Q: A phenylalanine sits between two prolines in a loop of the target, a MIP18 family-like domain-containing protein from unclassified Candidatus Bathyarchaeota. The binder is an antibody Fv, numbered sequentially along each chain.

Target: MITNVKEEETGVLKVEFVPSSPFCPIAFKLATDIKNAAMKVAGVKKALIYCRGHTMEQQINDMTNKEAQ

Starting design: VH: QVQLVESGGGVVQPGRSLRLSCAASGFSSSNSVMHWVRQAPGKGLEWVALISQKGDIKYYSDSVKGRFTISRDNSKNTLYLQLKSLRPDDTAVYYCVGQELLILTGTILHWGQGTLVTVSS VL: DIQMTQSPSSLSASIGDRVTITCRASRHIYDVLNWYQHKPGRAPKLLIYEADKLEAGVPSRFSGSGSGTDFTFTISSLQPEDFATYYCQQDFGEPWAFGGGTKVDIK

Folding the sequences together gives this model.
Amino acid sequence: MITNVKEEETGVLKVEFVPSSPFCPIAFKLATDIKNAAMKVAGVKKALIYCRGHTMEQQINDMTNKEAQ
Amino acid sequence: QVQLVESGGGVVQPGRSLRLSCAASGFSSSNSVMHWVRQAPGKGLEWVALISQKGDIKYYSDSVKGRFTISRDNSKNTLYLQLKSLRPDDTAVYYCVGQELLILTGTILHWGQGTLVTVSS
Amino acid sequence: DIQMTQSPSSLSASIGDRVTITCRASRHIYDVLNWYQHKPGRAPKLLIYEADKLEAGVPSRFSGSGSGTDFTFTISSLQPEDFATYYCQQDFGEPWAFGGGTKVDIK
Repeated sequence: MITNVKEEETGVLKVEFVPSSPFCPIAFKLATDIKNAAMKVAGVKKALIYCRGHTMEQQINDMTNKEAQ
Repeated sequence: QVQLVESGGGVVQPGRSLRLSCAASGFSSSNSVMHWVRQAPGKGLEWVALISQKGDIKYYSDSVKGRFTISRDNSKNTLYLQLKSLRPDDTAVYYCVGQELLILTGTILHWGQGTLVTVSS
Repeated sequence: DIQMTQSPSSLSASIGDRVTITCRASRHIYDVLNWYQHKPGRAPKLLIYEADKLEAGVPSRFSGSGSGTDFTFTISSLQPEDFATYYCQQDFGEPWAFGGGTKVDIK
């Protein structure tokens, strides 16, 4: 469930989502899919994806955003 | 070697209480979401409850809400299930299941051998 | 909550037969589905995880397929030790849900 979409700066999109469960085993795959979809939007140069409500959200967010360039 | 060993099962009368334990070895259970799953005689597998790694999230099946309490003591690598107000249809083998979440590979599941709870007059 | 509908509930088969069991999830669960073998007096034994991945030490006659909502479990050539009850289980979301089971009996 995508819960927030915000343009932080021109071409920099921030997306927050909540997985179906705090223990969702595919939450990293979901975050990656959202990032890929966001990067296909015209004018988006960088996408920052934040998983919320997962017990491993910190690790998921670090892995998903570590190559934000 | 990873091992989960349940204990505390027995024969009790309806309305009574039991406390089940599950001792983990060969891994730090504090990294695992822990579950109880049961099987009544002649029936399928039924999920009962879970507790998060830190113990701050607990979920229960509708069949046991308000009667069963899941807890854990991570310093002892032990999971608990307090069964109160037992009914004959709580008769089952109770399994402890450990769920290790790995962000790149999904999950690893560890099953115990089960402990029998019989509720009868 | 996610419901798992497993069929058939039972079947009779001979040694050497190909056995096929199906599960349908009430909503999309990607490939986050497990298959278990369960014999009386023993813990359930995981055979297949992530719909189609064979657990270590499990014979290759066991296989799984499917994604989304429809899943299939197959024993390519039934052996004497394969007479058991088989369950699918989703661990995509909580609560976990098991299929109703398929008892595989000797014909």

What grips that phenylalanine?

A: Heavy Val33, Leu50, Ser52, Ile57 and Leu101 and light Glu94 surround the target's Phe23. All structures and outcomes here are computed, not measured. Binder residues are marked heavy or light; the rest are the target's.

Q: What comes of heavy Ser52→Leu, Ile103→Leu and Thr107→Val?

A: Heavy Ser52 touches Phe23, heavy Ile103 meets Met56 and Gln59, and heavy Thr107 lies against Pro25. The calculation strongly disfavors this candidate, and the start remains the incumbent, or best design so far. No reliable binding geometry emerges. Leucine may crowd Phe23, but the mutations cannot be separated.

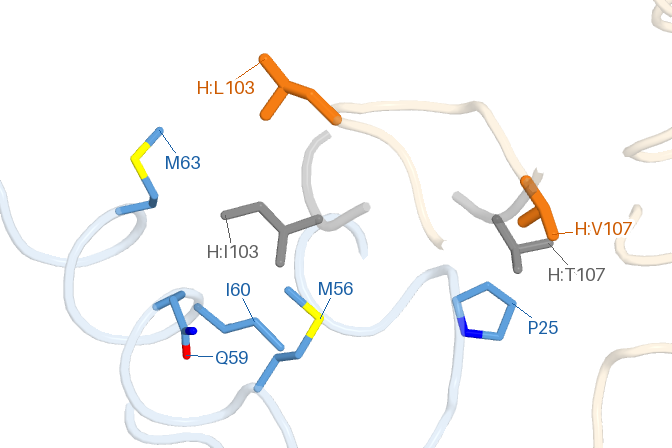
Heavy Ile103→Leu and Thr107→Val, overlaid on the earlier pose near Pro25, Met56 and Gln59, with old side chains gray, new ones orange and target residues blue. Only one of the repeated predictions is pictured each time, with dashes for its possible hydrogen bonds; the discussion ignores those that don't recur across predictions.

Q: And heavy Lys58→Ile with Gln99→Tyr?

A: Heavy Lys58, in CDR-H2, makes no lasting contact; heavy Gln99, in CDR-H3, grazes Phe23. The pair ranks better and becomes the incumbent. The isoleucine stays off the target and the tyrosine only brushes Phe23 and Pro25, but heavy Tyr59 now meets Phe23 and heavy Ile103 reaches Ile60. The benefit may be indirect, through loop positioning.

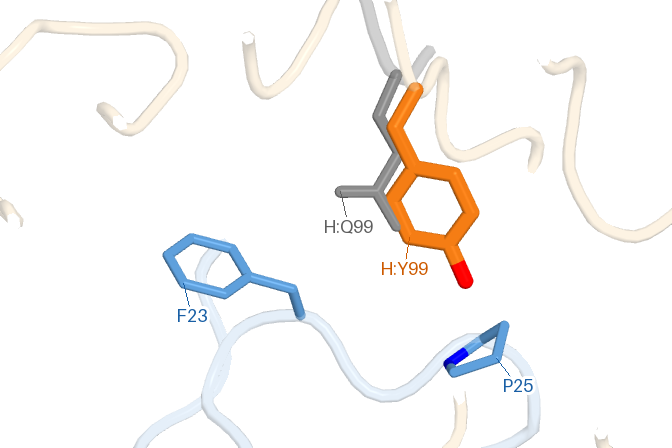
Heavy Gln99→Tyr beside Phe23 and Pro25.

Q: How about heavy Leu50→Phe with Tyr59→Ser?

A: Both original side chains rest on Phe23. This candidate ranks worse. The new ring touches Pro22, Phe23 and Thr55, but the serine loses contact, and heavy Val33, Ser52 and Ile57 all let go of Phe23. Relocating an aromatic ring seems to distort the pocket.

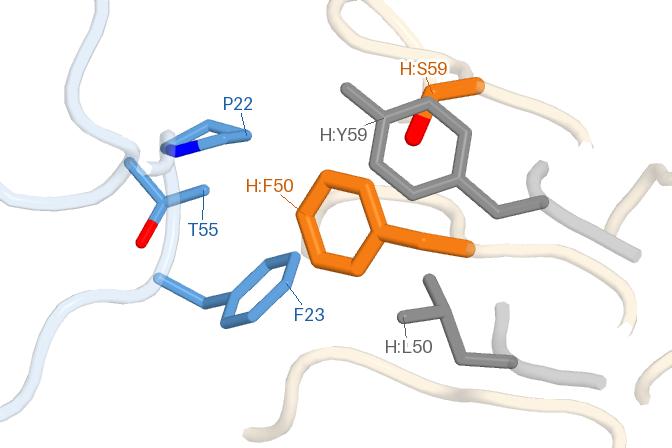
Heavy Leu50→Phe and Tyr59→Ser around Pro22, Phe23 and Thr55.

Q: What about heavy Val33→Gln with Leu101→Gly?

A: Both residues line the Phe23 pocket, and heavy Leu101 also touches Met56. The mutations are predicted to impair binding severely. The complex has no dependable model, plausibly because one hydrophobic wall turns polar while another vanishes.

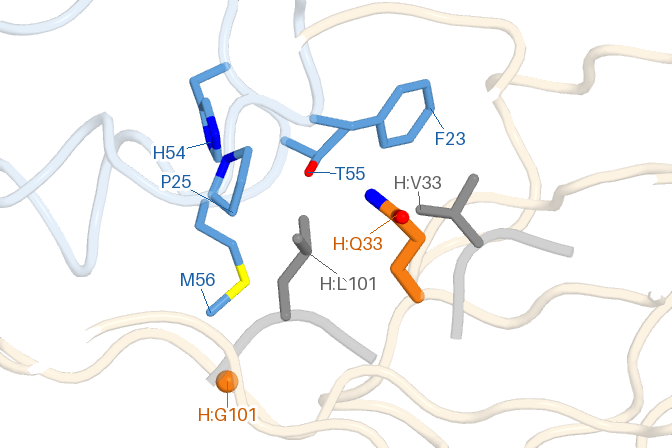
Heavy Val33→Gln and Leu101→Gly near Phe23 and Met56.

Q: Take heavy Ile103→Gln and Leu104→Met with light Tyr30→Phe.

A: Heavy Ile103 contacts Phe28, Met56 and Ile60; heavy Leu104 covers Phe28 and Met63; light Tyr30 lies on Ile26 and Leu30. The calculation disfavors the set. The glutamine disengages, the methionine only skims Phe28, and the phenylalanine keeps just Ile26. A new salt bridge from light Asp31 to Lys29 apparently cannot repay the lost nonpolar contact.

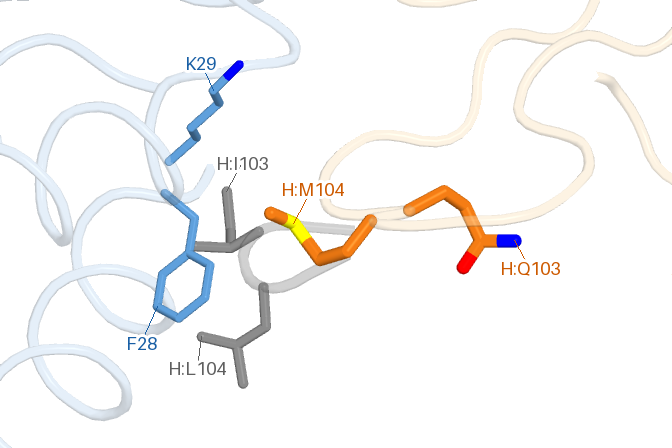
Heavy Ile103→Gln and Leu104→Met near Phe28 and Lys29, with the old binder overlaid on the new pose.

Q: And heavy Tyr59→Phe and Ile103→Thr with light Tyr30→Glu?

A: Heavy Tyr59 borders Phe23, while the other two cover the nonpolar patches just described. The result ranks worse. The phenylalanine holds Phe23, but the threonine loses contact and the glutamate hardly reaches Ile26 and Leu30. Despite the same salt bridge, polar replacements seem ill suited to these surfaces.

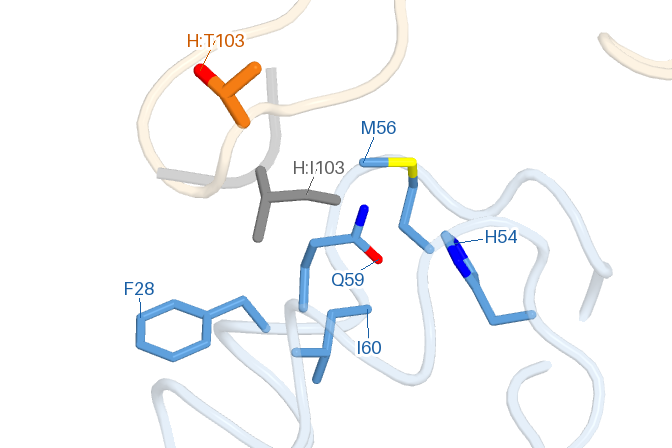
Heavy Ile103→Thr near Phe28, Met56 and Ile60.

Q: What follows from heavy Val33→Gly, Tyr59→Arg and Leu104→Lys?

A: The first two flank Phe23; the third touches Phe28 and Met63. This candidate ranks far worse. The lysine retains both partners, but the glycine scarcely meets Phe23 and the arginine has no stable contact. Stripping the pocket is a likely cause.

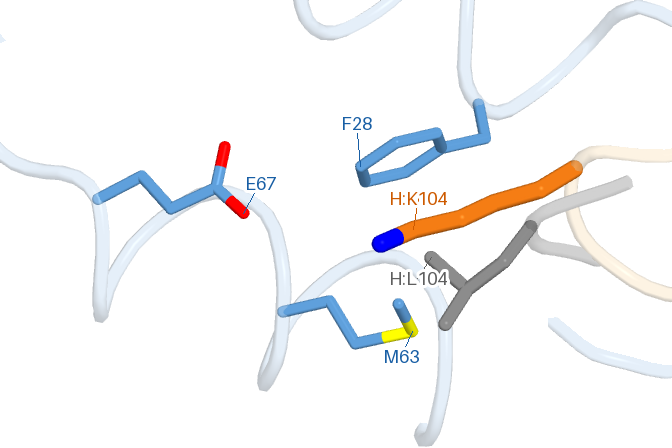
Heavy Leu104→Lys beside Phe28 and Met63.

Q: What does heavy Gln53→Leu do alone?

A: The glutamine, hydrogen-bonded to Thr55 at the start, only brushes Phe23, Thr55 and Met56 in the incumbent. The mutation is predicted to impair binding. Leucine finds no steady partner, and heavy Tyr59 leaves Phe23. This edge may suit a side chain able to hydrogen-bond.

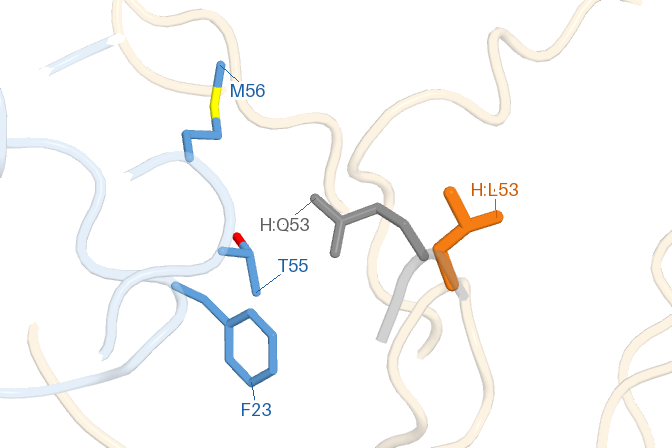
Heavy Gln53→Leu near Phe23, Thr55 and Met56.

Q: Consider heavy Ile103→Pro and Thr107→Ser with light Phe92→Leu.

A: Heavy Ile103 sits on Phe28, Met56 and Ile60, heavy Thr107 on Pro25, and light Phe92 on Ser20 and Ile26. The ranking is essentially unchanged, so the incumbent stays. Proline meets Met56, Gln59 and Met63, serine grazes Pro25, and leucine keeps Ile26. Preserved nonpolar contact may explain the tolerance.

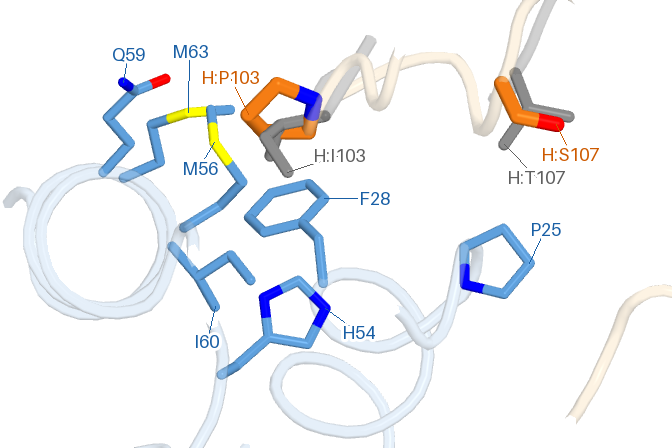
Heavy Ile103→Pro and Thr107→Ser near Pro25, Met56, Gln59 and Met63.

Q: And heavy Ile57→Val with Tyr99→Asp?

A: Heavy Ile57 rests on Pro22 and Phe23, and heavy Tyr99 lightly touches Phe23 and Pro25. The pair is strongly disfavored by the calculation. No trustworthy pose results; a negative charge beside those nonpolar rings could be costly, as could the shorter valine.

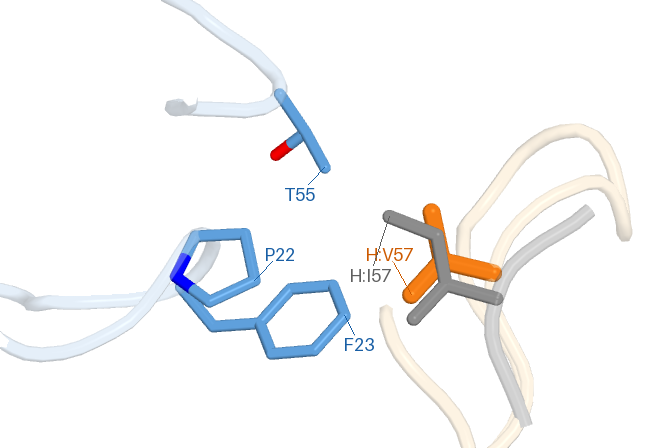
Heavy Ile57→Val beside Pro22 and Phe23.

Q: How do heavy Gln53→Pro and Tyr99→Arg fare with light Phe92→Leu?

A: The heavy residues skim Phe23 and nearby side chains, while light Phe92 contacts Ser20 and Ile26. Together the mutations rank worse. Proline gains Thr55 and Met56 and arginine meets Pro25, but the pose moves: the leucine misses Ile26, and heavy Ile103 loses Phe28 and Met56. Those losses probably outweigh the gains.

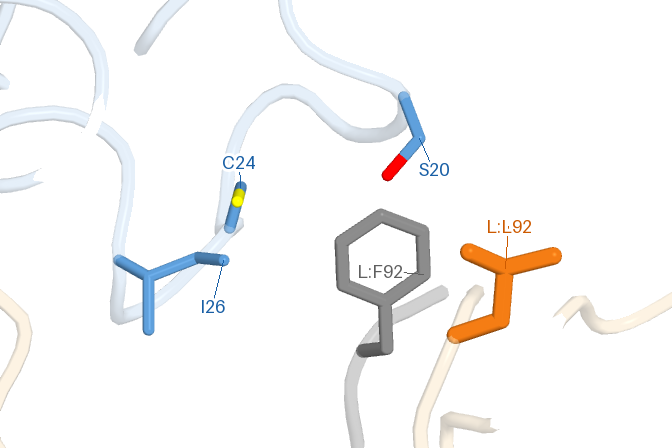
Light Phe92→Leu near Ser20 and Ile26.

Q: What about heavy Leu104→Gly with light Val32→Tyr?

A: Heavy Leu104 covers Phe28 and Met63; light Val32, in CDR-L1, fits against Pro25 and Ile26. Binding is predicted to be greatly impaired. The model settles on no convincing arrangement. Tyrosine may be too large there, though the missing leucine could contribute.

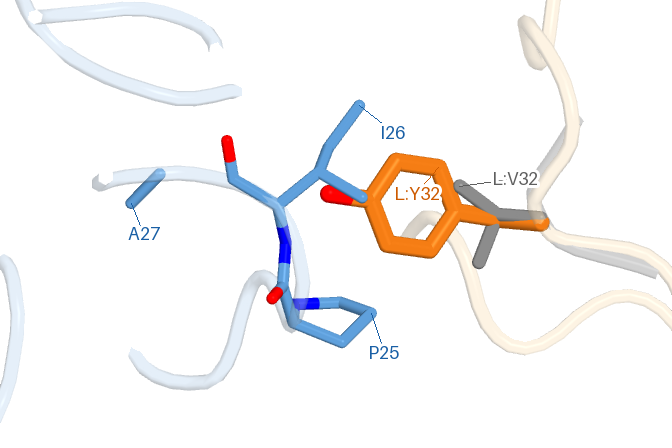
Light Val32→Tyr, overlaid on the earlier pose by Pro25 and Ile26.

Q: And heavy Thr105→Asp and Thr107→Ala with light Gly93→Glu?

A: Heavy Thr105 has no regular partner, heavy Thr107 touches Pro25, and light Gly93 grazes Ser21. The calculation strongly favors this candidate, making it the incumbent. The aspartate nestles against Pro25, Ile26 and Phe28 and hydrogen-bonds to the backbone of Ala27, Phe28 and Lys29. It appears to cap a helix, whose first turn offers free amide groups to a carboxylate.

The alanine only brushes Pro25, but heavy Leu101 now reaches that proline and heavy Gly106 forms a backbone hydrogen bond with it. Light Glu93 hydrogen-bonds to Ser20. The cap is an attractive explanation, although no mutation is isolated.

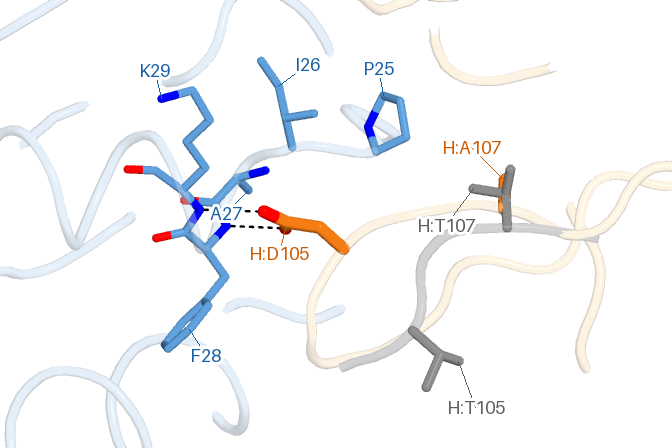
Heavy Thr105→Asp and Thr107→Ala beside Pro25 through Lys29, with the old binder overlaid on the new pose.

Q: What happens with heavy Gln53→Gly and Ile57→Leu plus light Phe92→Arg?

A: Heavy Gln53 now hydrogen-bonds to Thr55, heavy Ile57 contacts Pro22 and Phe23, and light Phe92 rests on Ile26. The set ranks much worse. Leucine keeps both partners, but glycine forfeits the hydrogen bond, and arginine trades Ile26 for glancing contacts. Either loss could matter.

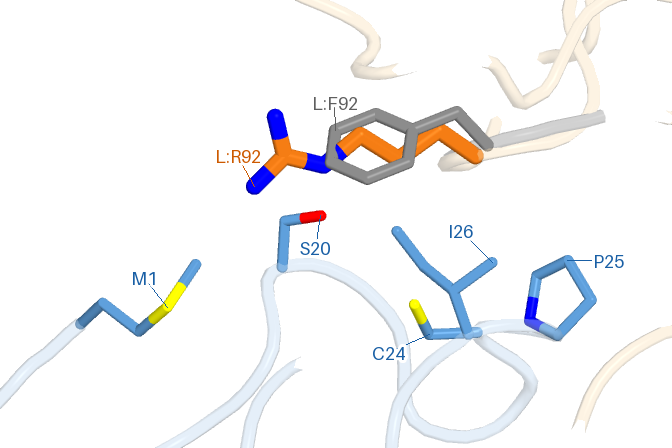
Light Phe92→Arg near Ser20, Cys24, Pro25 and Ile26.

Q: And heavy Leu104→Gly by itself?

A: The leucine still lies on Phe28 and Met63. Predicted binding is about the same, and the incumbent stands. Glycine hardly touches either, while heavy Ile103 picks up Met63. The leucine looks dispensable here, which casts suspicion on light Val32→Tyr in the earlier pair, though the background differs.

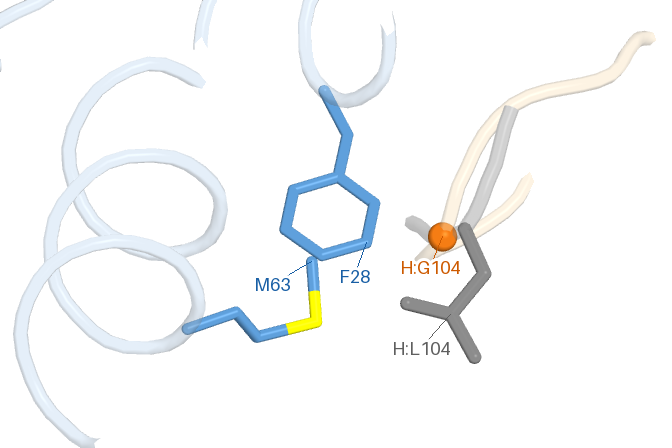
Heavy Leu104→Gly beside Phe28 and Met63.

Q: How about heavy Leu101→Phe with light Phe92→Tyr?

A: Heavy Leu101 spans Phe23, Pro25 and Met56, and light Phe92 touches Ile26. This pair is heavily disfavored. The phenylalanine exchanges Pro25 for His54, and the tyrosine exchanges Ile26 for Ser20. Heavy Asp105 loses Pro25, Ile26 and its bond to Ala27, suggesting a dislodged cap.

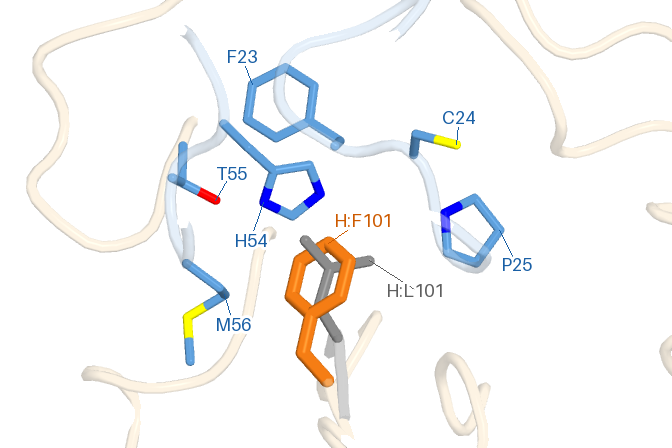
Heavy Leu101→Phe near Phe23, Pro25, His54 and Met56.

Q: What if heavy Leu101→Phe comes alone?

A: It replaces the same link between Phe23, Pro25 and Met56. The candidate again ranks far worse, so this mutation suffices. The ring keeps Phe23 and Met56 but misses Pro25, and heavy Asp105 slips off Pro25 and Ile26. Its bulk probably displaces CDR-H3.

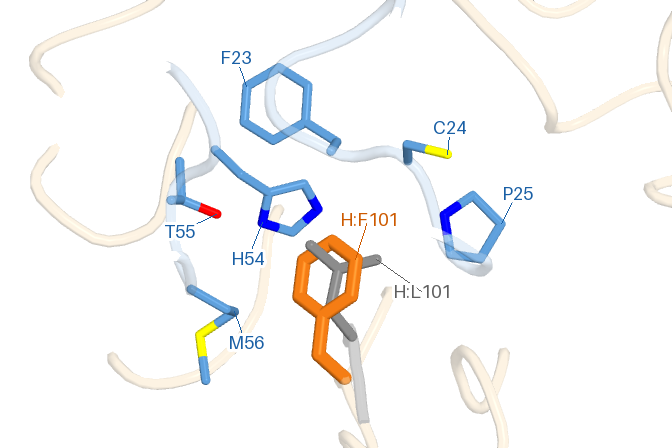
Heavy Leu101→Phe among Phe23, Pro25 and Met56.

Q: And heavy Leu50→Val?

A: The leucine lines the Phe23 pocket. The mutation is predicted to improve binding and joins the incumbent. Valine also touches Phe23, so contacts alone do not explain the gain; a smaller side chain may seat the ring more comfortably.

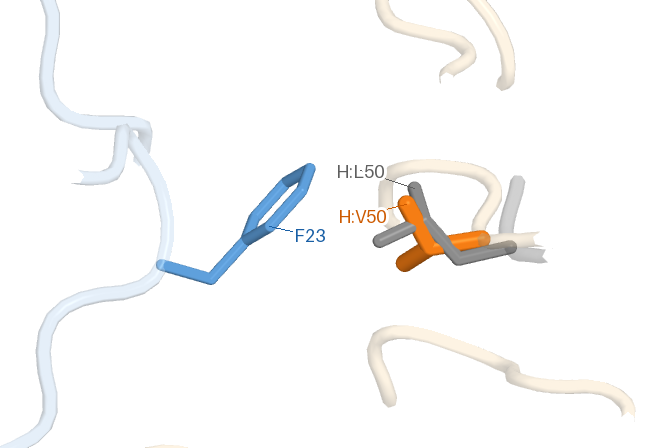
Heavy Leu50→Val beside Phe23.

Q: Which design comes out best?

A: This one, with heavy Leu50→Val, Lys58→Ile, Gln99→Tyr, Thr105→Asp and Thr107→Ala and light Gly93→Glu. It ranks far better than the start, and its interface is confidently modelled.

Final design: VH: QVQLVESGGGVVQPGRSLRLSCAASGFSSSNSVMHWVRQAPGKGLEWVAVISQKGDIIYYSDSVKGRFTISRDNSKNTLYLQLKSLRPDDTAVYYCVGYELLILDGAILHWGQGTLVTVSS VL: DIQMTQSPSSLSASIGDRVTITCRASRHIYDVLNWYQHKPGRAPKLLIYEADKLEAGVPSRFSGSGSGTDFTFTISSLQPEDFATYYCQQDFEEPWAFGGGTKVDIK

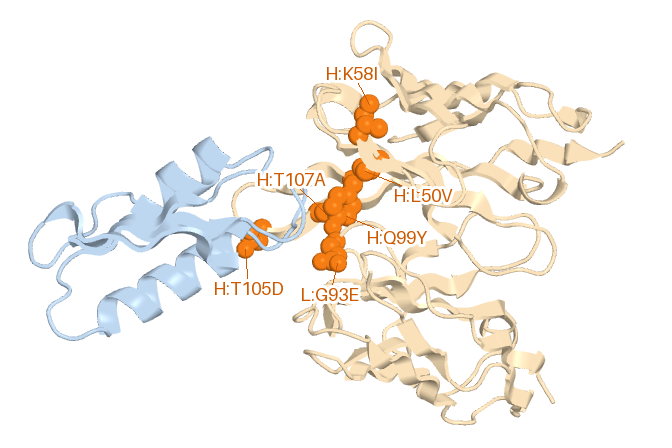
The final complex, with the target pale blue, the binder pale orange and side chains that differ from the start as orange spheres.

Q: What does this target want from a binder?

A: The predictions favor a mostly hydrophobic pocket for Phe23, built from heavy Val33, Val50, Ser52, Ile57 and Tyr59, with heavy Leu101 bridging to Pro25 and Met56. They favor nonpolar cover for Pro25 and Ile26 from heavy Tyr99 and light Tyr30, Val32 and Phe92, and for Met56 from heavy Ile103. Polar groups fit where they have partners: heavy Asp105 at the helix backbone, heavy Gln53 at Thr55, and light Glu93 and Glu94 at Ser20 and Ser21. Heavy Leu104 appears optional.

The predictions argue against phenylalanine at heavy 101 and leucine at heavy 53. Less certainly, since those mutations come in groups, they discourage hollowing or crowding the Phe23 pocket, enlarging light Val32, and putting polar side chains at heavy 103.